Designing a minibinder for a Vibrio acyl-CoA thioesterase

The target is an acyl-CoA thioesterase from Vibrio, a type of enzyme that hydrolyzes acyl-CoA thioesters. Its binding site includes an exposed β-strand edge, a neighboring helix and a stretch near the C-terminus. The binder has 85 residues and lays its third strand alongside the target's strand.

Target sequence: MELLQDYPIITEIPVAWGEMDALNHVNNVVYFRYFETARLDYFAGLELMEEMATTGIGPVLSETQCRYKLPVTYPDTLLVGSRVTAIEEDRFTMEYQIVSKKLGKVTTVGEATVVMFDFKKQQKARVPERLRNAISATESNT

Starting binder: GETYTVKLTGKNKNGNEVTLAEATQERDDNEITIRIRFLFPEFLDEDNDNDFDKETIKEFYEKFGFGPGEKFIEELLAKLAALNQ

A model of the two together, with the target as the first chain:
């Protein structure tokens, strides 16, 4: 998919009829859940949840953004690309792009800032080196 | 374009009101952008001027897992919708 060529992880999501609001479009809040699903797919490839279970250091969402370009309507199937565009000492930035199979167009662009948090110490933590390397490897395969 | 900002607030253990999250809706060209900033991770940063204690922040993360879920975002978006009227 050329519209998602820069996205190493692509998540396929069928639109559910129950996601429509009174205006017959996917409710604006639902797009943040689409990003969340894609983010968890990205994390699965990194074995992030396994690492957190061992270390107590895991991801916390500190900021997210959705830019609504075109409304999505049932029925449809969405392709949600996710990628990491920046890695800092204690956080990384993700970008998302949603393509509607029905429309053949980008409908939605998203961002998220993910902060690493030490749940045992209750403070921010560094991005573990294994995780940083895993993210870099994932992004190199585009 | 128009810009709207809403805050979701709570009380710390001393009873003082603090901001938990902010949502901003703005128009850029013909597109709407909603940005949501969650202030809990920053509460533990020395650059963050908040009075939440660590137990309140711990309870927030335990309640919402890895950050605010759809229900928390839905509440903020409902507030934004009220301002757009």

All structures and binding effects here are computed estimates, and none has been tested by experiment. Each variant is compared with the parent sequence, the best design up to that point. Changes always refer to binder residues.

What does D45Q do in the binder's first helix, where D45 forms a salt bridge with target K124? Predicted binding is about the same. Glutamine still touches K124 without the charge pairing, so the bridge appears dispensable. The parent sequence stays.

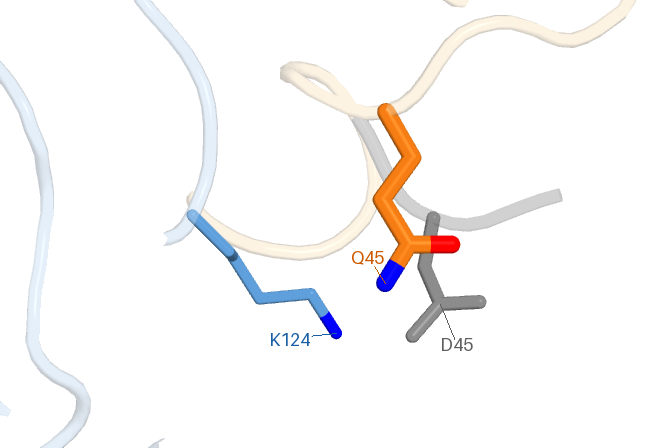
D45Q beside target K124, with the old side chain gray, the new one orange and target residues blue. Only one of the repeated predictions is pictured each time, with dashes for its possible hydrogen bonds; the description keeps to bonds found in a majority of the models.

How does I32E fare in the third strand, where I32 rests against target Y68 and hydrogen-bonds to its backbone? The change is predicted to be tolerated, but is not adopted. Glutamate keeps both interactions and adds a hydrogen bond to target N28. The backbone pairing may matter more here than the side chain.

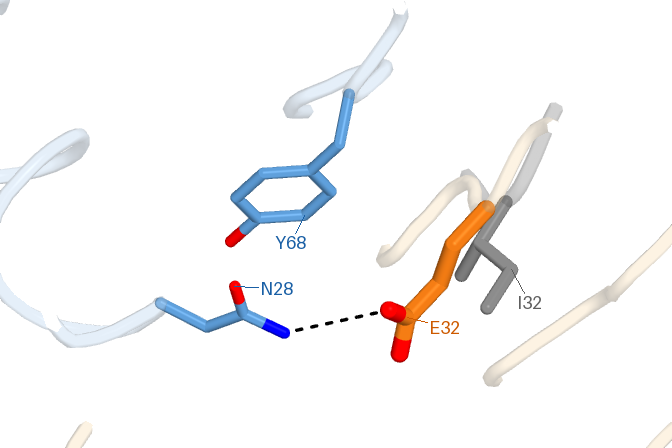
I32E with target N28 and Y68.

What follows from P41I and N48K in the first helix, where P41 only grazes target V60 and K124, and N48 has no steady partner? This variant outperforms in silico and becomes the parent sequence. I41 settles against target V60, S62 and V115, while K48 makes no lasting contact. Isoleucine plausibly covers this largely nonpolar patch better, though the changes arrive together and neither can claim the credit.

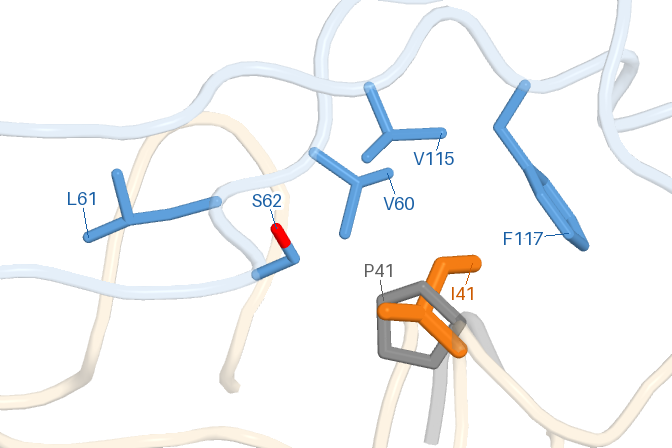
P41I with target V60, L61, S62, V115 and F117.

What happens when I32E, at the contact with target Y68, joins P68N, which replaces a loop proline lightly touching target E36 and L61? Predicted binding holds level, and neither change is kept. E32 again bonds to target N28, while N68 merely brushes E36.

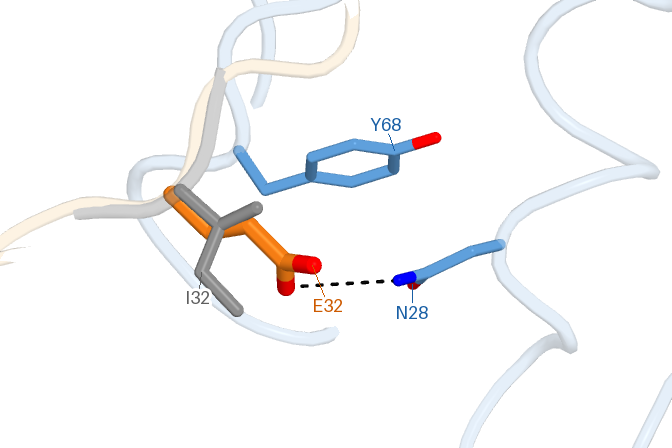
I32E near target N28 and Y68.

And if the same I32E comes with G69A, at a loop glycine with no regular target contact? The pair is predicted to be neutral and is set aside. E32 repeats its bond to target N28, and the added methyl of A69 only skims target E36, probably too little to matter.

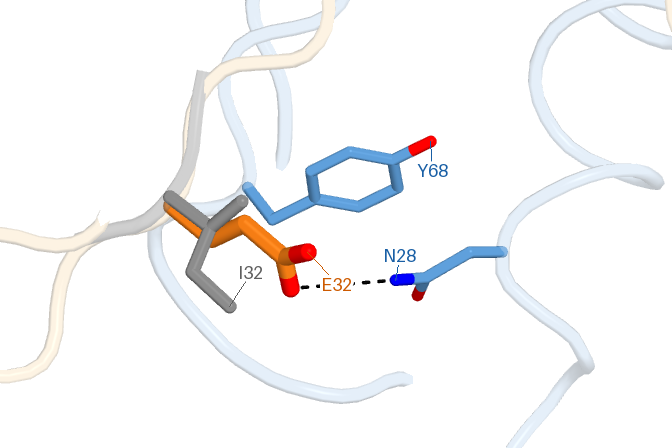
I32E alongside target N28 and Y68.

How does P68N, at the loop near target E36, combine with L77I, where the third helix meets target V29? The variant performs like the parent sequence in silico, which stands. N68 hardly reaches E36, while I77 touches both V29 and F32 of the target. Binder F66 trades target M52 for F43, so contacts shift with no evident net gain.

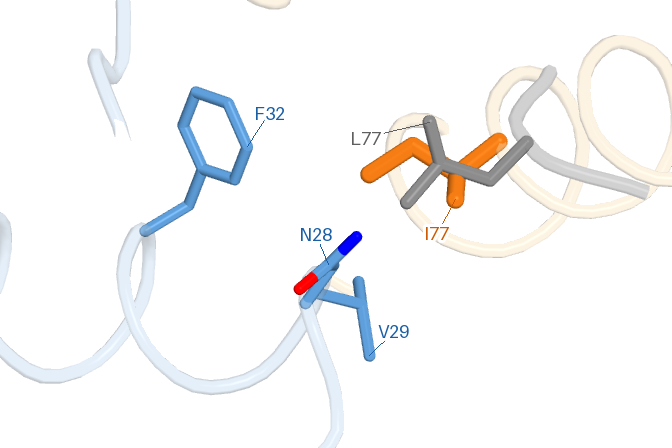
L77I with target N28, V29 and F32.

What about D45Q with L77I, at residues touching target K124 and V29 respectively? Both together are predicted to be tolerated, without displacing the parent sequence. Q45 stays against K124, and I77 again adds target F32. Each substitution is similar enough to preserve the existing contact.

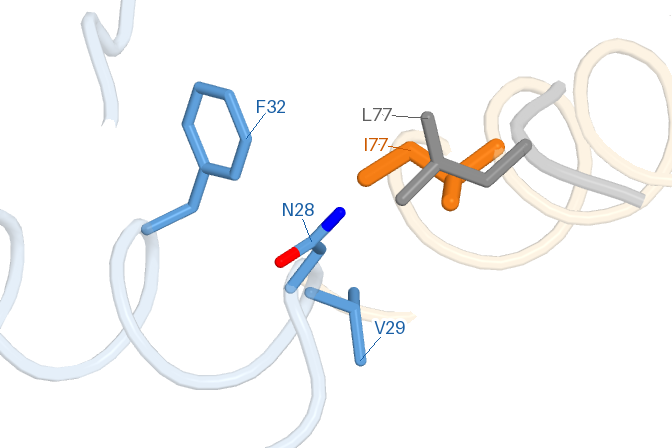
L77I near target N28, V29 and F32.

What is the effect of E70T in the third helix, where E70 lies against target R33 and forms a salt bridge with it? Predicted binding is essentially unchanged, and E70 remains. The shorter threonine loses R33 and only grazes target E36. An exposed charge pair competes with water, which may explain why its loss costs so little.

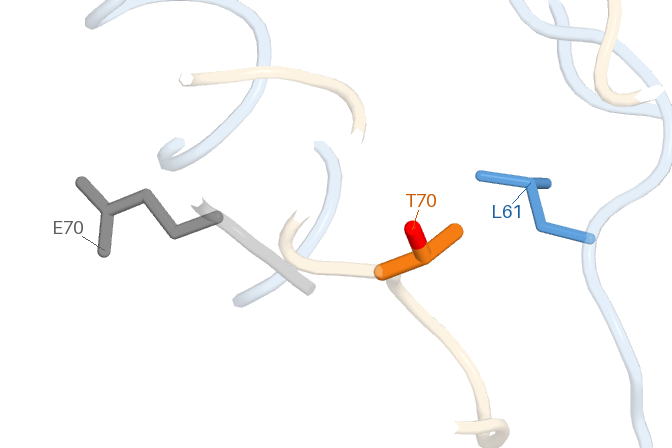
E70T with target L61, the old binder overlaid on the new pose.

How do F66Y and E74G fare, given that loop residue F66 touches target L40, M49 and M52, and helical E74 touches target V29? They are predicted to be neutral and are not retained. Y66 keeps the methionines and exchanges L40 for target P59, G74 nearly loses V29, and binder F38 gains target T64. Keeping an aromatic ring at 66 probably preserves its nonpolar fit.

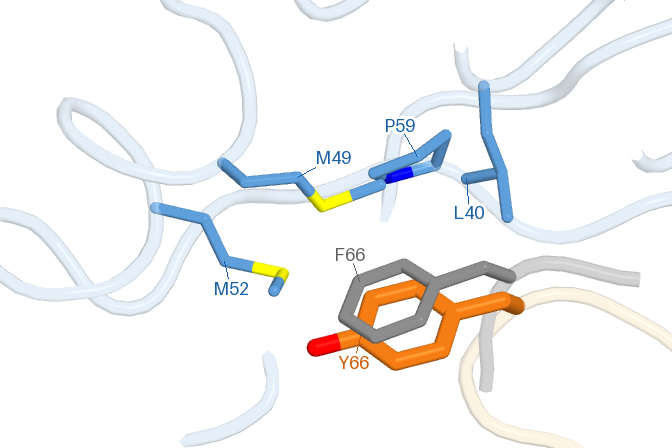
F66Y with target L40, M49, M52 and P59.

What comes of I41P and K58E, when I41 covers target V60, S62 and V115, and K58 in the second helix has no stable partner? The variant is about even in silico, so the parent sequence continues. Neither P41 nor E58 holds a target contact. The contacts do not explain this result, which cautions against crediting the earlier gain to I41 alone.

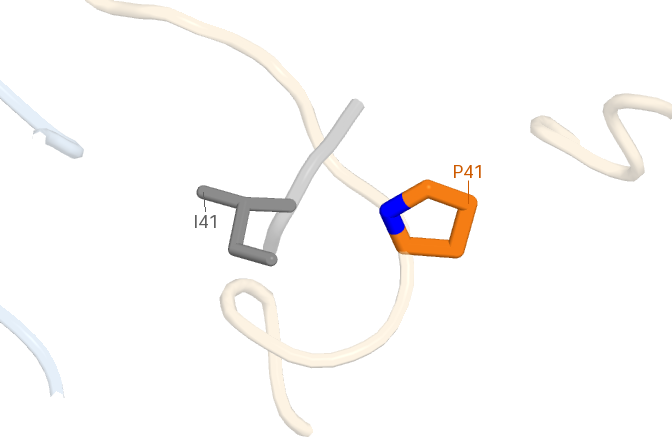
I41P, with the old binder overlaid on the new pose and no target residue near enough to draw.

What do E42D and Y61Q do, where first-helix E42 brushes target R91 and K124, and second-helix Y61 leans on target F119? Predicted binding is similar, and the pair is dropped. D42 forms a salt bridge with K124, Q61 makes only faint contact with target F117 and Q122, and binder F38 picks up target T64. Gains and losses may cancel.

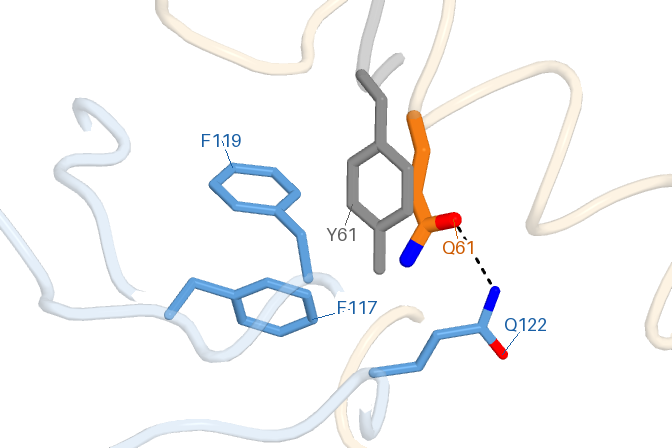
Y61Q with target F117, F119 and Q122.

How do F38E and L44I compare, when strand residue F38 contacts target L61 and S62, and helical L44 contacts target F117? The changes are predicted to be tolerated, though not carried forward. E38 loses L61 but keeps S62, including their backbone hydrogen bond, and I44 still meets F117. Binder I41 and F66 lose target V60 and M52 respectively. The intact strand pairing may sustain the interface.

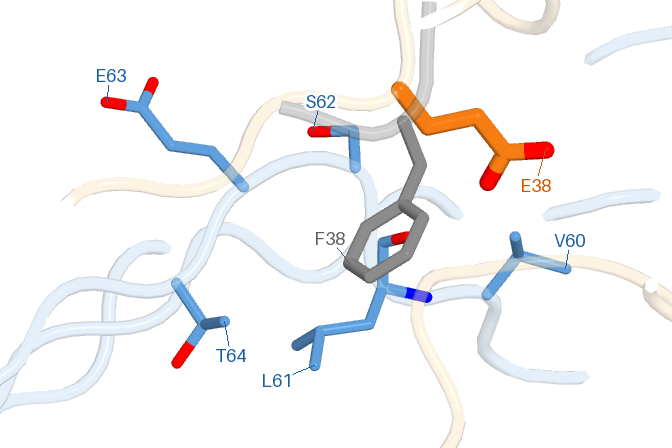
F38E with target V60, L61, S62, E63 and T64.

What results from F38G, removing the ring beside target L61 and S62, together with E70Y, replacing the salt-bridge partner of target R33? Predicted binding again matches the parent sequence, which is retained. G38 keeps the backbone bond to S62. Y70 spreads over target F32, R33 and E36 and hydrogen-bonds to the R33 backbone. Binder E74 takes over the salt bridge, and binder G67 pairs with the backbone of target L61. These gains may offset the missing ring and the departure of binder F66 from target M49 and M52.

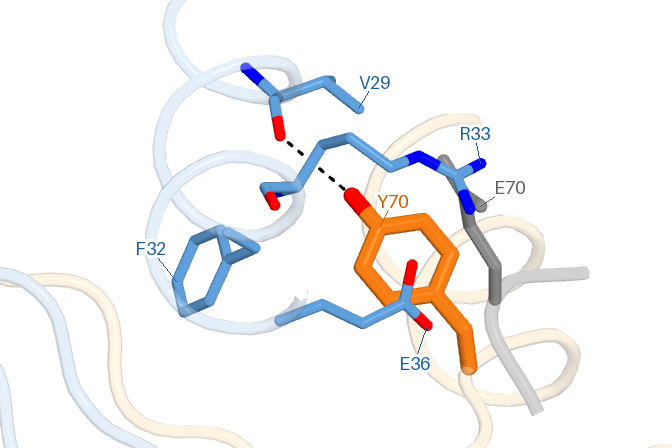
E70Y with target V29, F32, R33 and E36, the old binder overlaid on the new pose.

What does L77I do alone, at the leucine facing target V29? It is predicted to be neutral, and leucine stays. Isoleucine reaches target F32 as well as V29, but this nonpolar surface seems equally suited to either isomer.

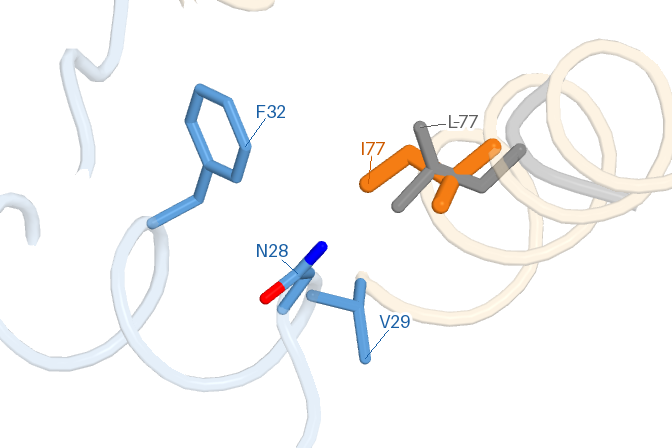
L77I beside target N28, V29 and F32.

How about E42Q and P68V, where E42 lightly touches target R91 and K124, and P68 lightly touches target E36 and L61? The variant is level in silico and is not adopted. Q42 has no persistent partner and V68 just grazes E36, so only marginal contacts appear to be at stake.

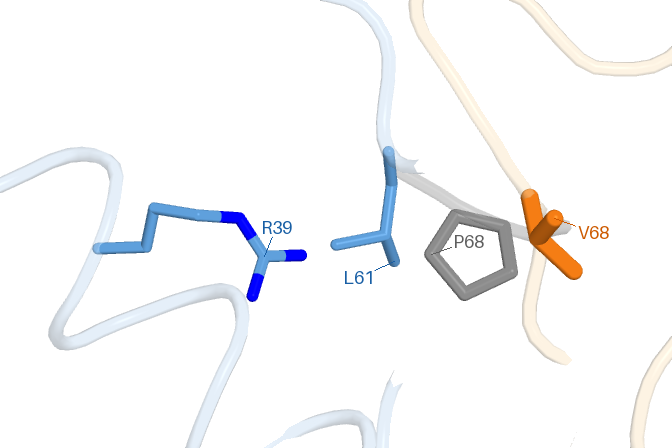
P68V with target R39 and L61.

What is the outcome of D47M, at a first-helix residue without a steady target contact, and Y61L, at the tyrosine against target F119? Predicted binding is stronger, and both changes enter the parent sequence. M47 remains free of the target, while binder L61 fits against target F117 and Q122. Binder E42 gains a backbone hydrogen bond to target K124, and binder K48 bonds to the Q122 backbone. A compact nonpolar residue at 61 may let the helices seat more closely, but an indirect role for M47 cannot be excluded.

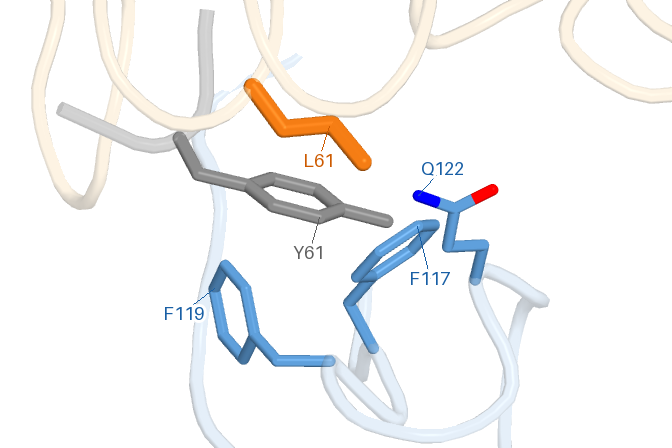
Y61L with target F117, F119 and Q122.

How does P68N fare alone in this parent sequence, where P68 has no steady target contact? It is predicted to be advantageous and is carried forward. N68 lies against target E36 and hydrogen-bonds to it, while binder G67 pairs with the backbone of target L61. The amide can donate a bond to the carboxylate, and removing proline may free the loop to align. Earlier variants containing P68N showed neither this bond nor a gain, so the benefit seems to depend on the surrounding sequence.

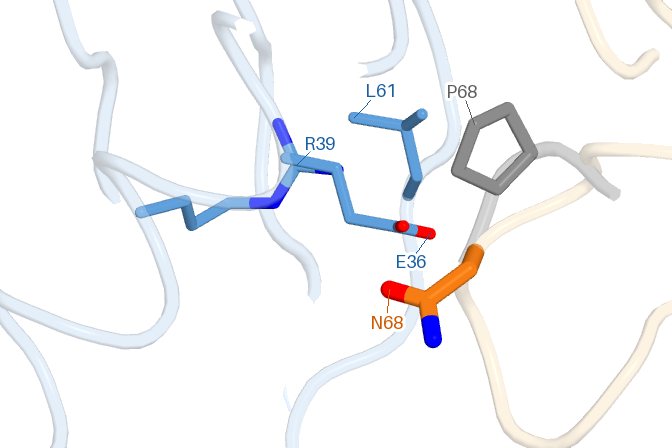
P68N with target E36, R39 and L61.

What happens with I34L and N68E, when strand residue I34 touches target F32 and Y68 and pairs with the C66 backbone, and N68 bonds to target E36? The pair is predicted to be damaging and is rejected. L34 keeps the same contacts, but E68 loses the bond and scarcely touches E36. Binder G67 loses its backbone bond, and binder F64 leaves target V60 and L61. Repulsion between the glutamates is a likely cause, although leucine's lower strand preference could contribute.

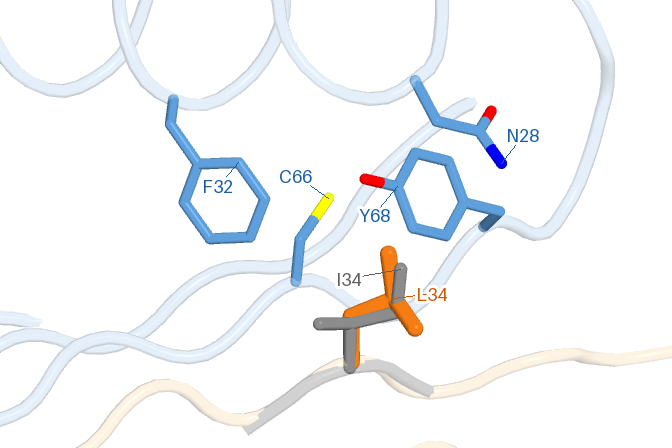
I34L with target N28, F32, C66 and Y68.

What do I32E and E70T do together, with I32 against target Y68, and E70 bridging to target R33 while close to the like charge of target E36? Predicted binding is about unchanged, and the parent sequence stands. E32 keeps Y68 and bonds to target N28, while T70 gives up the bridge and hydrogen-bonds to E36. Relief of repulsion may balance the lost attraction.

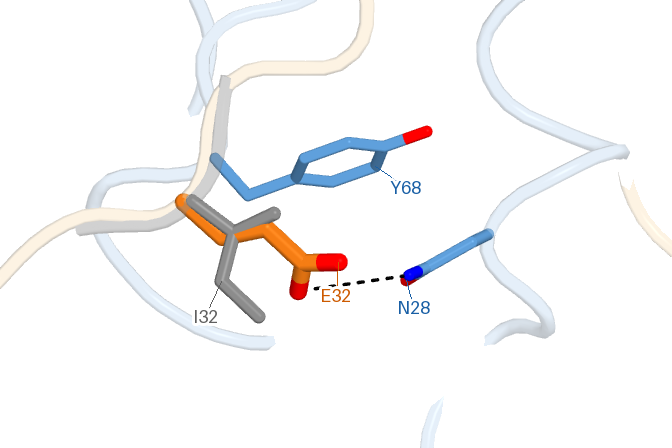
I32E next to target N28 and Y68.

The best design carries P41I, D47M, N48K, Y61L and P68N. Its predicted binding is far stronger than that of the starting binder, and its interface is modelled with confidence.

Final binder: GETYTVKLTGKNKNGNEVTLAEATQERDDNEITIRIRFLFIEFLDEMKDNDFDKETIKEFLEKFGFGNGEKFIEELLAKLAALNQ

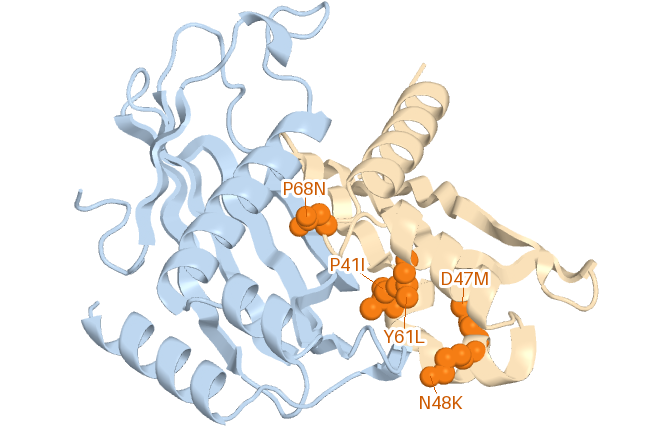
The final complex, with the target pale blue, the binder pale orange and side chains that differ from the start as orange spheres.

For this target, the predictions favor a continuous strand pairing, with binder positions 32, 34, 36 and 38 bonding to the backbones of target Y68, C66, T64 and S62. Positions 32 and 38 tolerate quite different side chains, while isoleucines at 34 and 36 cover target F32. Binder E31 complements target R67 and K69, and binder R35 complements target E63.

Around the strand, the favored design uses nonpolar side chains at 41 and 64 for target V60, at 44 and 61 for target F117, and at 73 and 77 for target F32, though not all were shown to be necessary. At 68 the predictions favor asparagine, a neutral hydrogen-bond donor facing target E36, with G67 paired to the backbone of target L61. The salt bridges from binder 45 and 70 appear optional. The main thing to avoid is glutamate at 68 together with leucine at 34, with the negative charge beside target E36 the likelier liability.